# Nanobody edits against a Campylobacter ArsR family regulator

The target is an ArsR family transcriptional regulator from Campylobacter.

Target sequence: MEAILRAFLGKKYDIMKVLAENAGENGICLLTIAQVCELAKASKPTVIACFKELESKGVLKRLSNGCYEIVKYKS

Starting nanobody, numbered sequentially along the chain: EVQLVESGGGLVQTGDSLRLSCAASGSTFSIFIMAWFRQAPGKQRELVARVIGDEPPYYADFAKVRFTISRDTAKQTVYLQMSSLRPEDTAVYYCAVGTPSGLYWGQGTQVTVSS

Co-folded model of the target and the binder:
Amino acid sequence: MEAILRAFLGKKYDIMKVLAENAGENGICLLTIAQVCELAKASKPTVIACFKELESKGVLKRLSNGCYEIVKYKS
Amino acid sequence: EVQLVESGGGLVQTGDSLRLSCAASGSTFSIFIMAWFRQAPGKQRELVARVIGDEPPYYADFAKVRFTISRDTAKQTVYLQMSSLRPEDTAVYYCAVGTPSGLYWGQGTQVTVSS
């Protein structure tokens, strides 16, 4: 499955996977940018850019630093 | 692996204060974030306040004036001091922690504020 997604998305795939795997059933994630960097093996600028893109698309909502909600991911 | 126990909820009157506690236990060698959420009937769970390390606490707008989050790192316990309670604060209050192994929730403690 995910070989095509990884080829297309690159590091964004790893970052989104970390968010999805650490989200509860209500979509809440309690992760800092630093922890996402560590878990996804991605640089801080890459993680920040990915988060900004997801927020601009309405998929991710930032509740505060370290607290995020995946919106529409679980419908 | 991580267990969270909330306490301190109850039935109170408008204007009263309550202090909620959440003690973390189990394999808790690394806790990134400790937070309080609340969920009123028919509503989505919403962030009340959270702490990250030594950073200043964050509060939702409705909580900024009336609620105070604090932490006792020696006991791995987080508190929520709620003052000037109003009926709209009626909800189940949940403790949550973010760890390397994921997100953990407590069972919740009911807070009911009567008029």
């Amino acid at each position: 499955m995910e070989a095509i997604l990884r080829a297309f998305l690159g590091k964004k795939y790893d970052i989104m996977k970390v968010l999805a795997e650490n989200a509860g059933e209500n979509g809440i994630c309690l992760l800092t940018i630093a922890q996402v960097c560590e878990l996804a093996k991605a640089s801080k600028p890459t993680v920040i850019a990915c988060f900004k893109e997801l927020e601009s698309k309405g998929v991710l909502k930032r509740l505060s630093n370290g607290c995020y909600e995946i919106v529409k991911y679980k419908s | 692996e991580v267990q969270l126990v909330e306490s301190g909820g109850g039935l109170v009157q408008t204007g009263d204060s309550l202090r909620l506690s959440c003690a973390a236990s189990g394999s808790t060698f690394s806790i990134f974030i400790m937070a309080w959420f609340r969920q009123a009937p028919g509503k989505q769970r919403e962030l009340v306040a959270r702490v990250i390390g030594d950073e200043p606490p964050y509060y939702a707008d409705f909580a900024k004036v009336r609620f105070t989050i604090s932490r006792d790192t020696a006991k791995q316990t987080v508190y929520l001091q709620m003052s000037s309670l109003r009926p709209e604060d009626t909800a189940v209050y949940y403790c949550a922690v973010g760890t390397p192994s994921g997100l953990y929730w407590g069972q919740g403690t009911q807070v009911t504020v009567s008029s």

All structures and binding outcomes here are computed predictions, not measurements.

## Y58→D

In the binder's CDR2, Y58 hydrogen-bonds to the backbone of target L63 and rests against target S64. With aspartate here, predicted affinity decreases sharply, and the starting design remains the parent sequence. No reliable binding mode emerges. Aspartate is probably too short to reach this target strand and, when charged, cannot donate tyrosine's hydrogen bond.

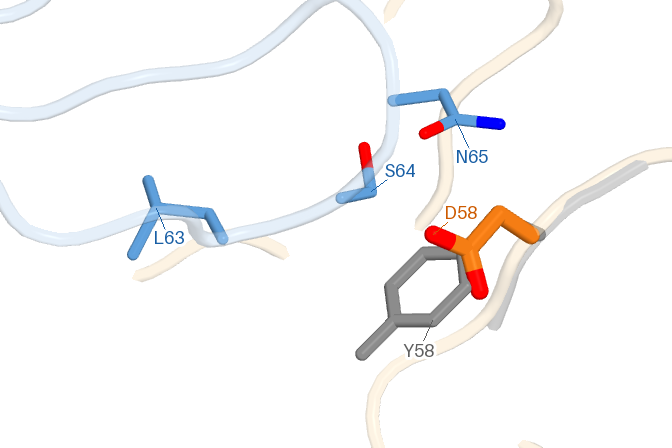
Y58→D laid onto the parent's pose, with the old side chain gray, the new one orange and target L63, S64 and N65 blue. In every panel, a dashed line is a polar contact in that particular model; some don't hold up in repeat predictions, and the text doesn't count them.

## I33→N/I52→L/G98→S

Binder I33 lies against target L30, L31 and G66, binder I52 meets target T32 and N65, and binder G98 grazes target L30. The triple mutant underperforms badly in silico and cannot be placed with confidence. A polar asparagine facing two leucines is a plausible cause, but the edits cannot be separated.

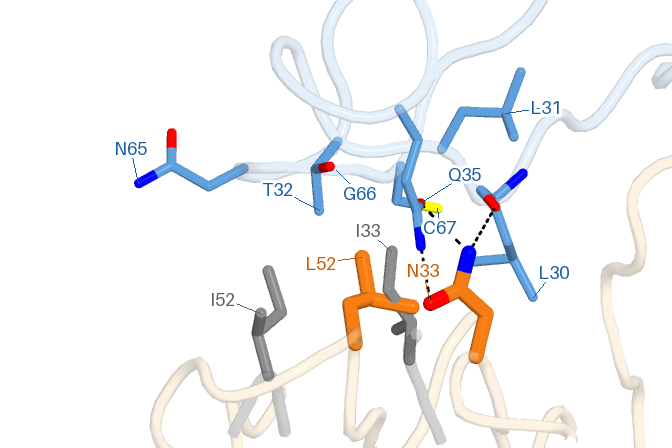
I33→N and I52→L with target L30, L31, T32, N65 and G66.

## F32→A

The ring of F32, in the binder's CDR1, leans on Q35 in a target helix. Trimming it to alanine is predicted to be advantageous, and this mutant becomes the parent sequence. A32 hardly reaches Q35, which suggests that a large ring beside this polar residue costs more than its contact returns.

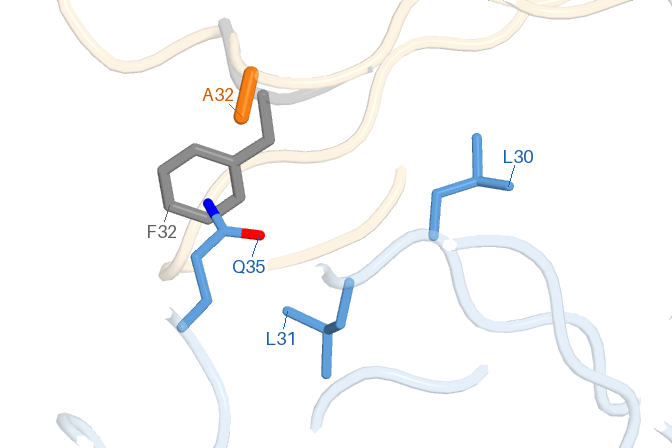
F32→A with target L30, L31 and Q35.

## G53→P

Binder G53, in CDR2, has no persistent contact with the target. Proline is predicted to be tolerated, with no clear gain, so the parent sequence keeps glycine. P53 finds no steady partner either, and the loop apparently accepts a stiffer backbone.

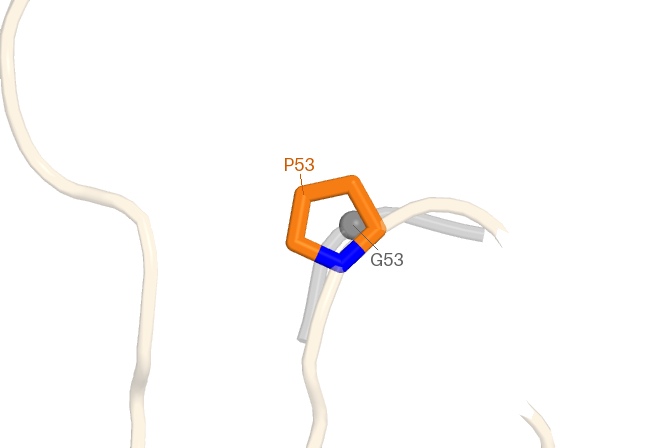
G53→P, with no target residue near enough to draw.

## L103→Q

In the binder's CDR3, L103 makes hydrophobic contact with I28 and L30 on a target strand. With glutamine the modelled interface improves, and the edit joins A32 in the parent sequence. Q103 still touches L30 and adds hydrogen bonds to the backbone of target N22 and I28, while binder I52 picks up contact with target T32. The amide probably helps by satisfying backbone groups that leucine cannot pair with.

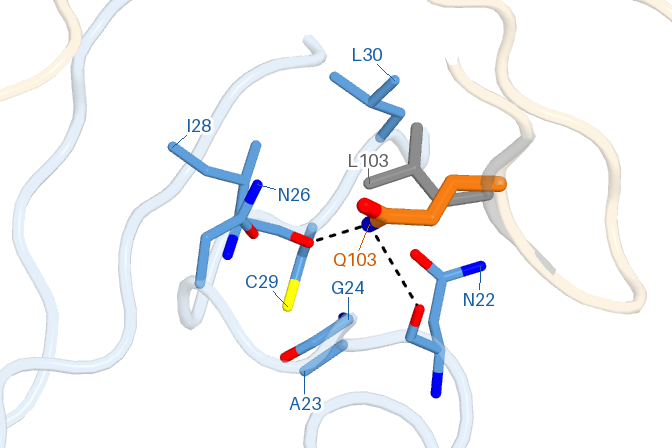
L103→Q with target N22, I28, L30 and their neighbors.

## A32→P

Binder A32 only brushes target Q35. The proline mutant underperforms the parent sequence in silico and is dropped. P32 touches Q35 just as lightly, while binder Q103 loses its contact with target L30. Proline may constrain CDR1 unfavorably, though the local contacts offer no explanation.

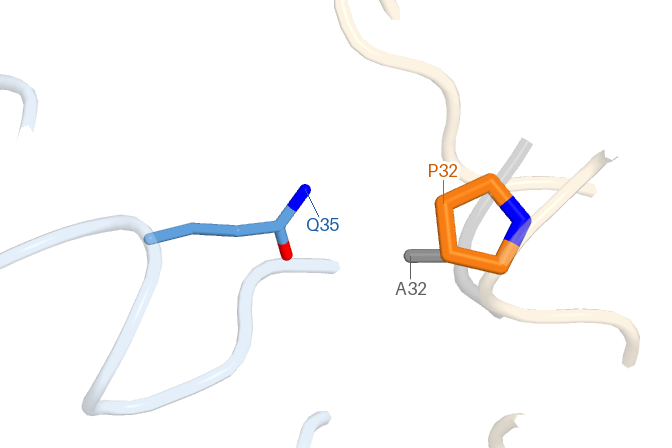
A32→P beside target Q35.

## Y58→H/G98→Y/S101→R

Binder Y58 engages target L63 and S64, while G98 and S101 in CDR3 skim target L30 and N22, respectively. Together the edits are predicted to be severely damaging, and no dependable complex is found. Histidine may fall short of the L63 backbone, or the two much larger CDR3 residues may crowd the interface; no single edit can be blamed.

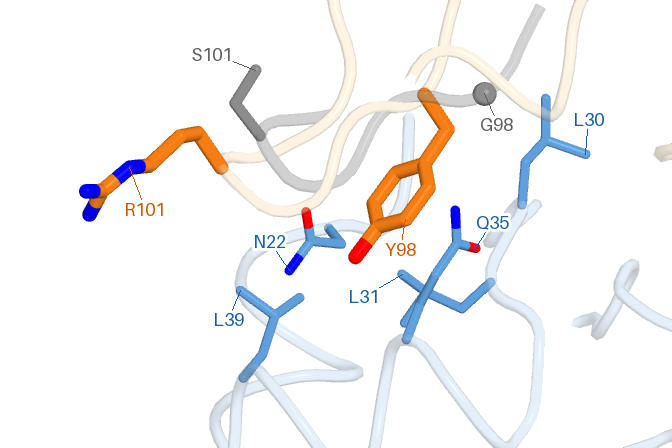
G98→Y and S101→R with target N22, L30, L31, Q35 and L39.

## M34→I

M34, in the binder's CDR1, makes no lasting target contact. Isoleucine leaves predicted affinity about level and is not carried forward. I34 likewise stays out of the interface. Binder Q103 again loses touch with target L30, this time without an evident penalty, so that contact seems dispensable.

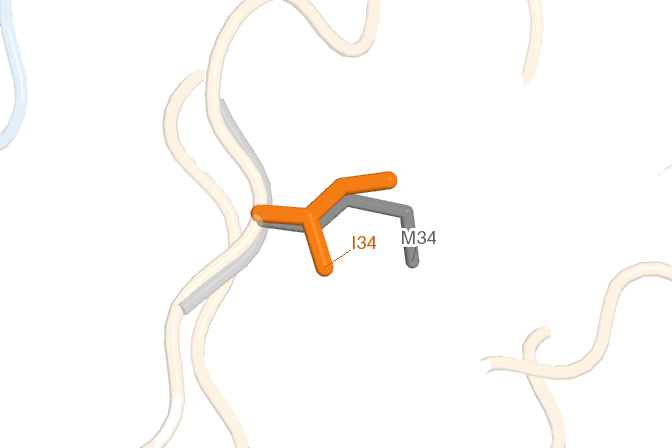
M34→I, with no target residue within drawing range.

## I52→T/P100→V/G102→V

Binder I52 sits against target T32 and N65. In CDR3, P100 rests on target L39 and G102 lightly touches target N22. The modelled interface deteriorates drastically in this mutant, leaving no trustworthy pose. Reduced hydrophobic surface at 52 could be responsible, as could a CDR3 reshaped by losing both a proline and a glycine.

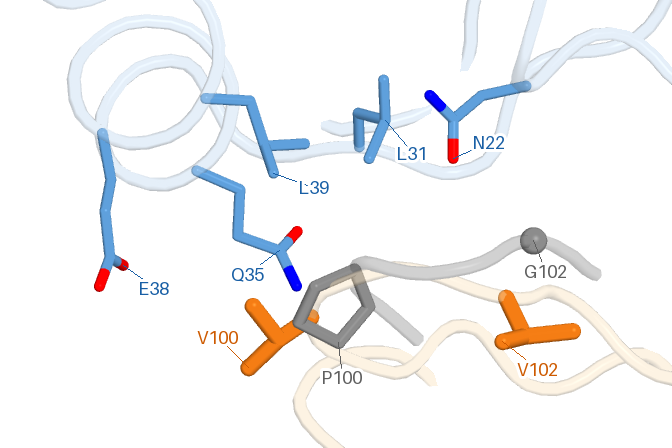
P100→V and G102→V with target N22, L31, Q35, E38 and L39.

## A96→N

A96, at the base of the binder's CDR3, makes marginal contact with target L30. Asparagine alone brings a large decrease in predicted affinity. The mutant has no convincing placement, possibly because a larger, polar side chain does not fit beside the hydrophobic L30.

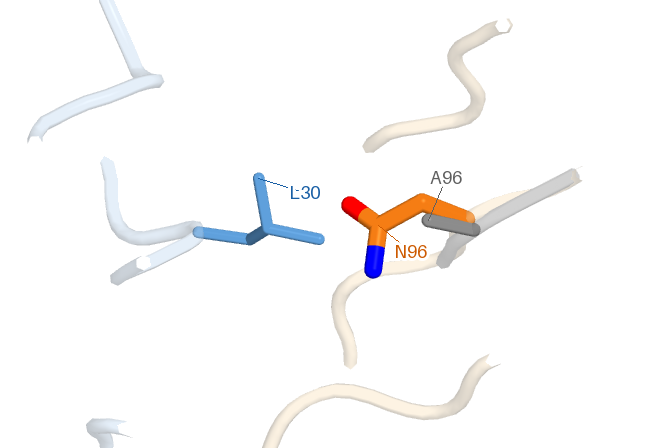
A96→N laid onto the parent's pose, beside target L30.

## A32→K/I52→Y/Q103→L

Binder A32 grazes target Q35, binder I52 contacts target T32 and N65, and binder Q103 bonds to the target backbone at N22 and I28 while touching L30. This mutant greatly underperforms in silico, and its binding mode is unresolved. Leucine cannot make the glutamine's hydrogen bonds, but earlier designs dock with L103, so the lysine or the bulky tyrosine probably contributes.

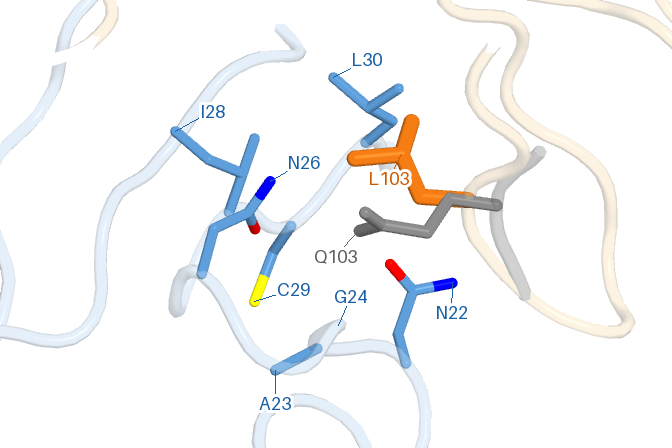
Q103→L laid onto the parent's pose, near target N22, I28 and L30.

## A32→I/G53→P/P100→T

Binder A32 scarcely meets target Q35, binder G53 has no steady partner, and binder P100 lies on target L39. Predicted affinity increases, and all three edits enter the parent sequence. I32 now packs against Q35, T100 brushes Q35 in place of the L39 contact, and P53 remains unengaged. Binder Q103 gives up its contact with target L30. Since G53→P alone is neutral in an earlier parent, fuller packing at 32 or a change in CDR3 seems the likelier cause, but neither is isolated.

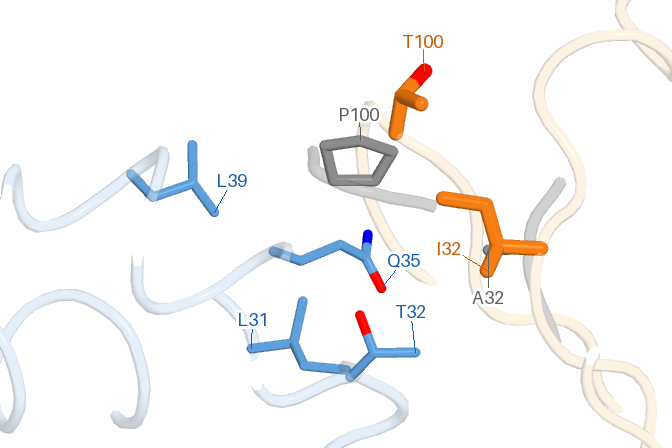
A32→I and P100→T with target L31, T32, Q35 and L39.

## G98→V

Binder G98 lies just within reach of target L30. Valine is predicted to be highly damaging and yields no credible pose. There may be no room for a side chain, or CDR3 may need a backbone shape that favors glycine. Either reading fits the poor results of the combinations containing serine or tyrosine here.

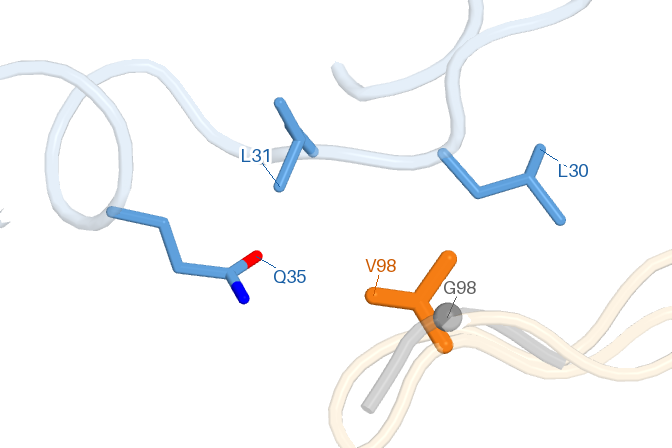
G98→V laid onto the parent's pose, with target L30, L31 and Q35.

## E55→I

E55, in the binder's CDR2, hydrogen-bonds to N65 in a target loop. With isoleucine, the modelled interface deteriorates markedly. I55 only skims N65, and renewed contact between binder Q103 and target L30 does not compensate. The asparagine appears to need a polar partner, which a hydrocarbon side chain cannot supply.

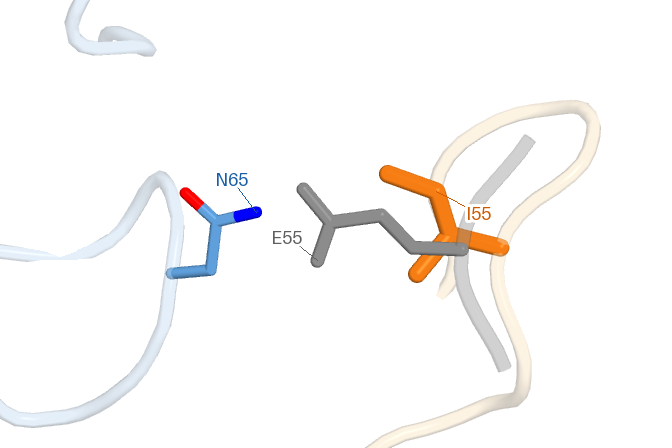
E55→I beside target N65.

## Y58→L

Binder Y58 still bonds to the backbone of target L63 and lies against target S64. The leucine mutant underperforms in silico by a wide margin. L58 keeps the S64 contact but lacks the hydrogen bond, and binder I52 loses contact with target N65. Alongside the aspartate and histidine mutants, this suggests that tyrosine's long ring and terminal hydroxyl are needed together.

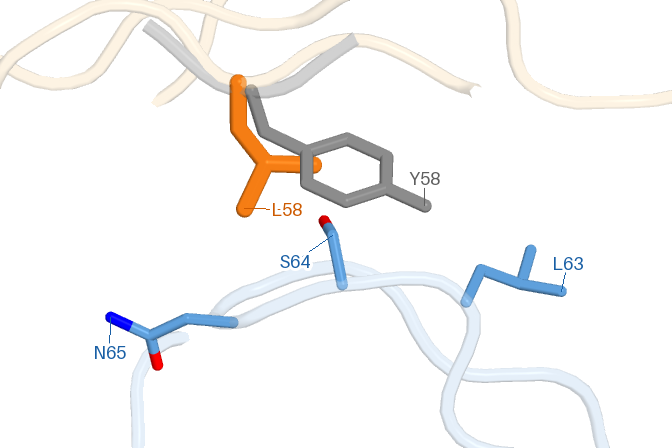
Y58→L with target L63, S64 and N65.

## I32→Y

Binder I32 rests against target Q35. Tyrosine is predicted to be damaging, so isoleucine stays. Y32 still meets Q35 and binder Q103 regains target L30, so the contacts do not explain the decline. Given the earlier benefit of removing phenylalanine, aromatic bulk seems a poor fit here.

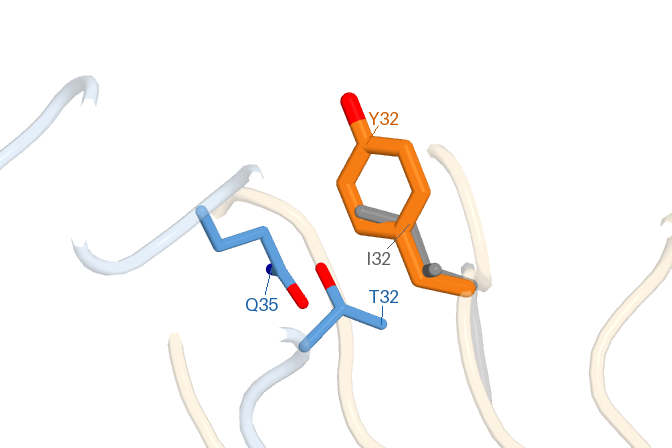
I32→Y with target T32 and Q35.

## Q103→E

Binder Q103 hydrogen-bonds to the backbone of target N22 and I28. Glutamate is predicted to be tolerated, performing about as well as the parent sequence, which keeps glutamine. E103 instead bonds to the backbone of target L30 and packs against that residue. One set of backbone interactions apparently substitutes for the other.

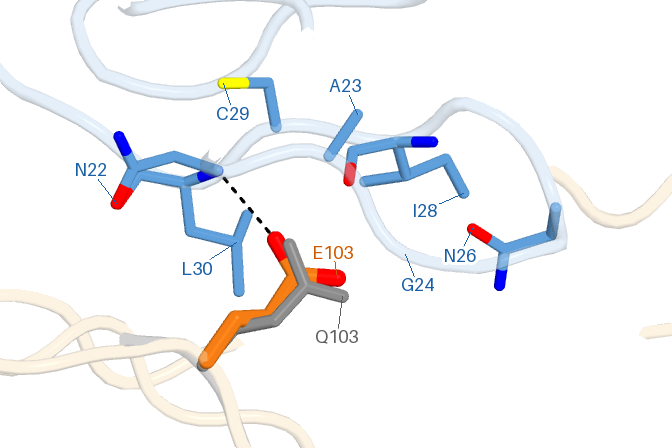
Q103→E with target N22, I28, L30 and their neighbors.

## The best design: F32→I/G53→P/P100→T/L103→Q

The design carrying these four edits far outperforms the starting nanobody in silico, although its interface is predicted with only moderate confidence.

Final sequence: EVQLVESGGGLVQTGDSLRLSCAASGSTFSIIIMAWFRQAPGKQRELVARVIPDEPPYYADFAKVRFTISRDTAKQTVYLQMSSLRPEDTAVYYCAVGTTSGQYWGQGTQVTVSS

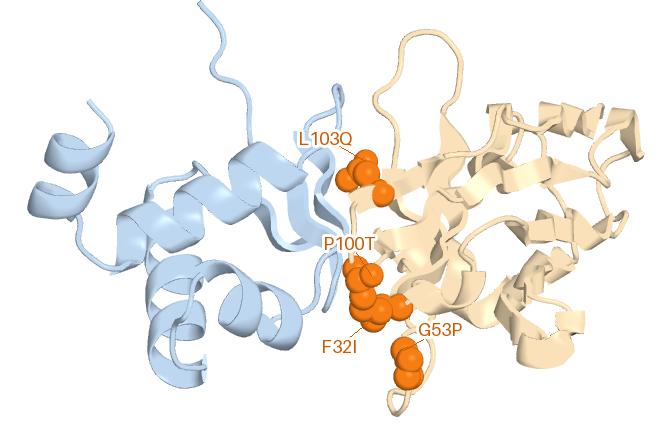
The whole final complex, with the target pale blue, the binder pale orange and side chains that differ from the start as orange spheres.

## What this target wants from a binder

The predictions favor hydrophobic cover over the target's strands. Binder I33, F37 and W105 share the patch around target I28 and L30, and binder L47 covers target L63 and C67. Of these binder positions, only 33 is edited, and only in combination, so their importance rests mainly on the modelled contacts.

Around that cover, the predictions favor well-placed hydrogen bonds. Keep binder Y58 for the target L63 backbone and binder E55 for target N65. Binder R50 bonds to target S64 and the N65 backbone, and the backbone of binder T99 bonds to target Q35, though neither is tested. At binder 103, a long polar side chain that reaches the target backbone is preferred, with glutamine and glutamate about equal. At binder 32, facing target Q35, a modest aliphatic residue fares best: alanine, or isoleucine as tested alongside P53 and T100.

Proline at binder 53 and isoleucine at 34 are predicted to be tolerated. The predictions argue against aromatics or proline at binder 32, stripping the hydrogen-bonding groups from 55 or 58, and enlarging binder A96 or G98 beside target L30, where light contact does not appear to mean spare room.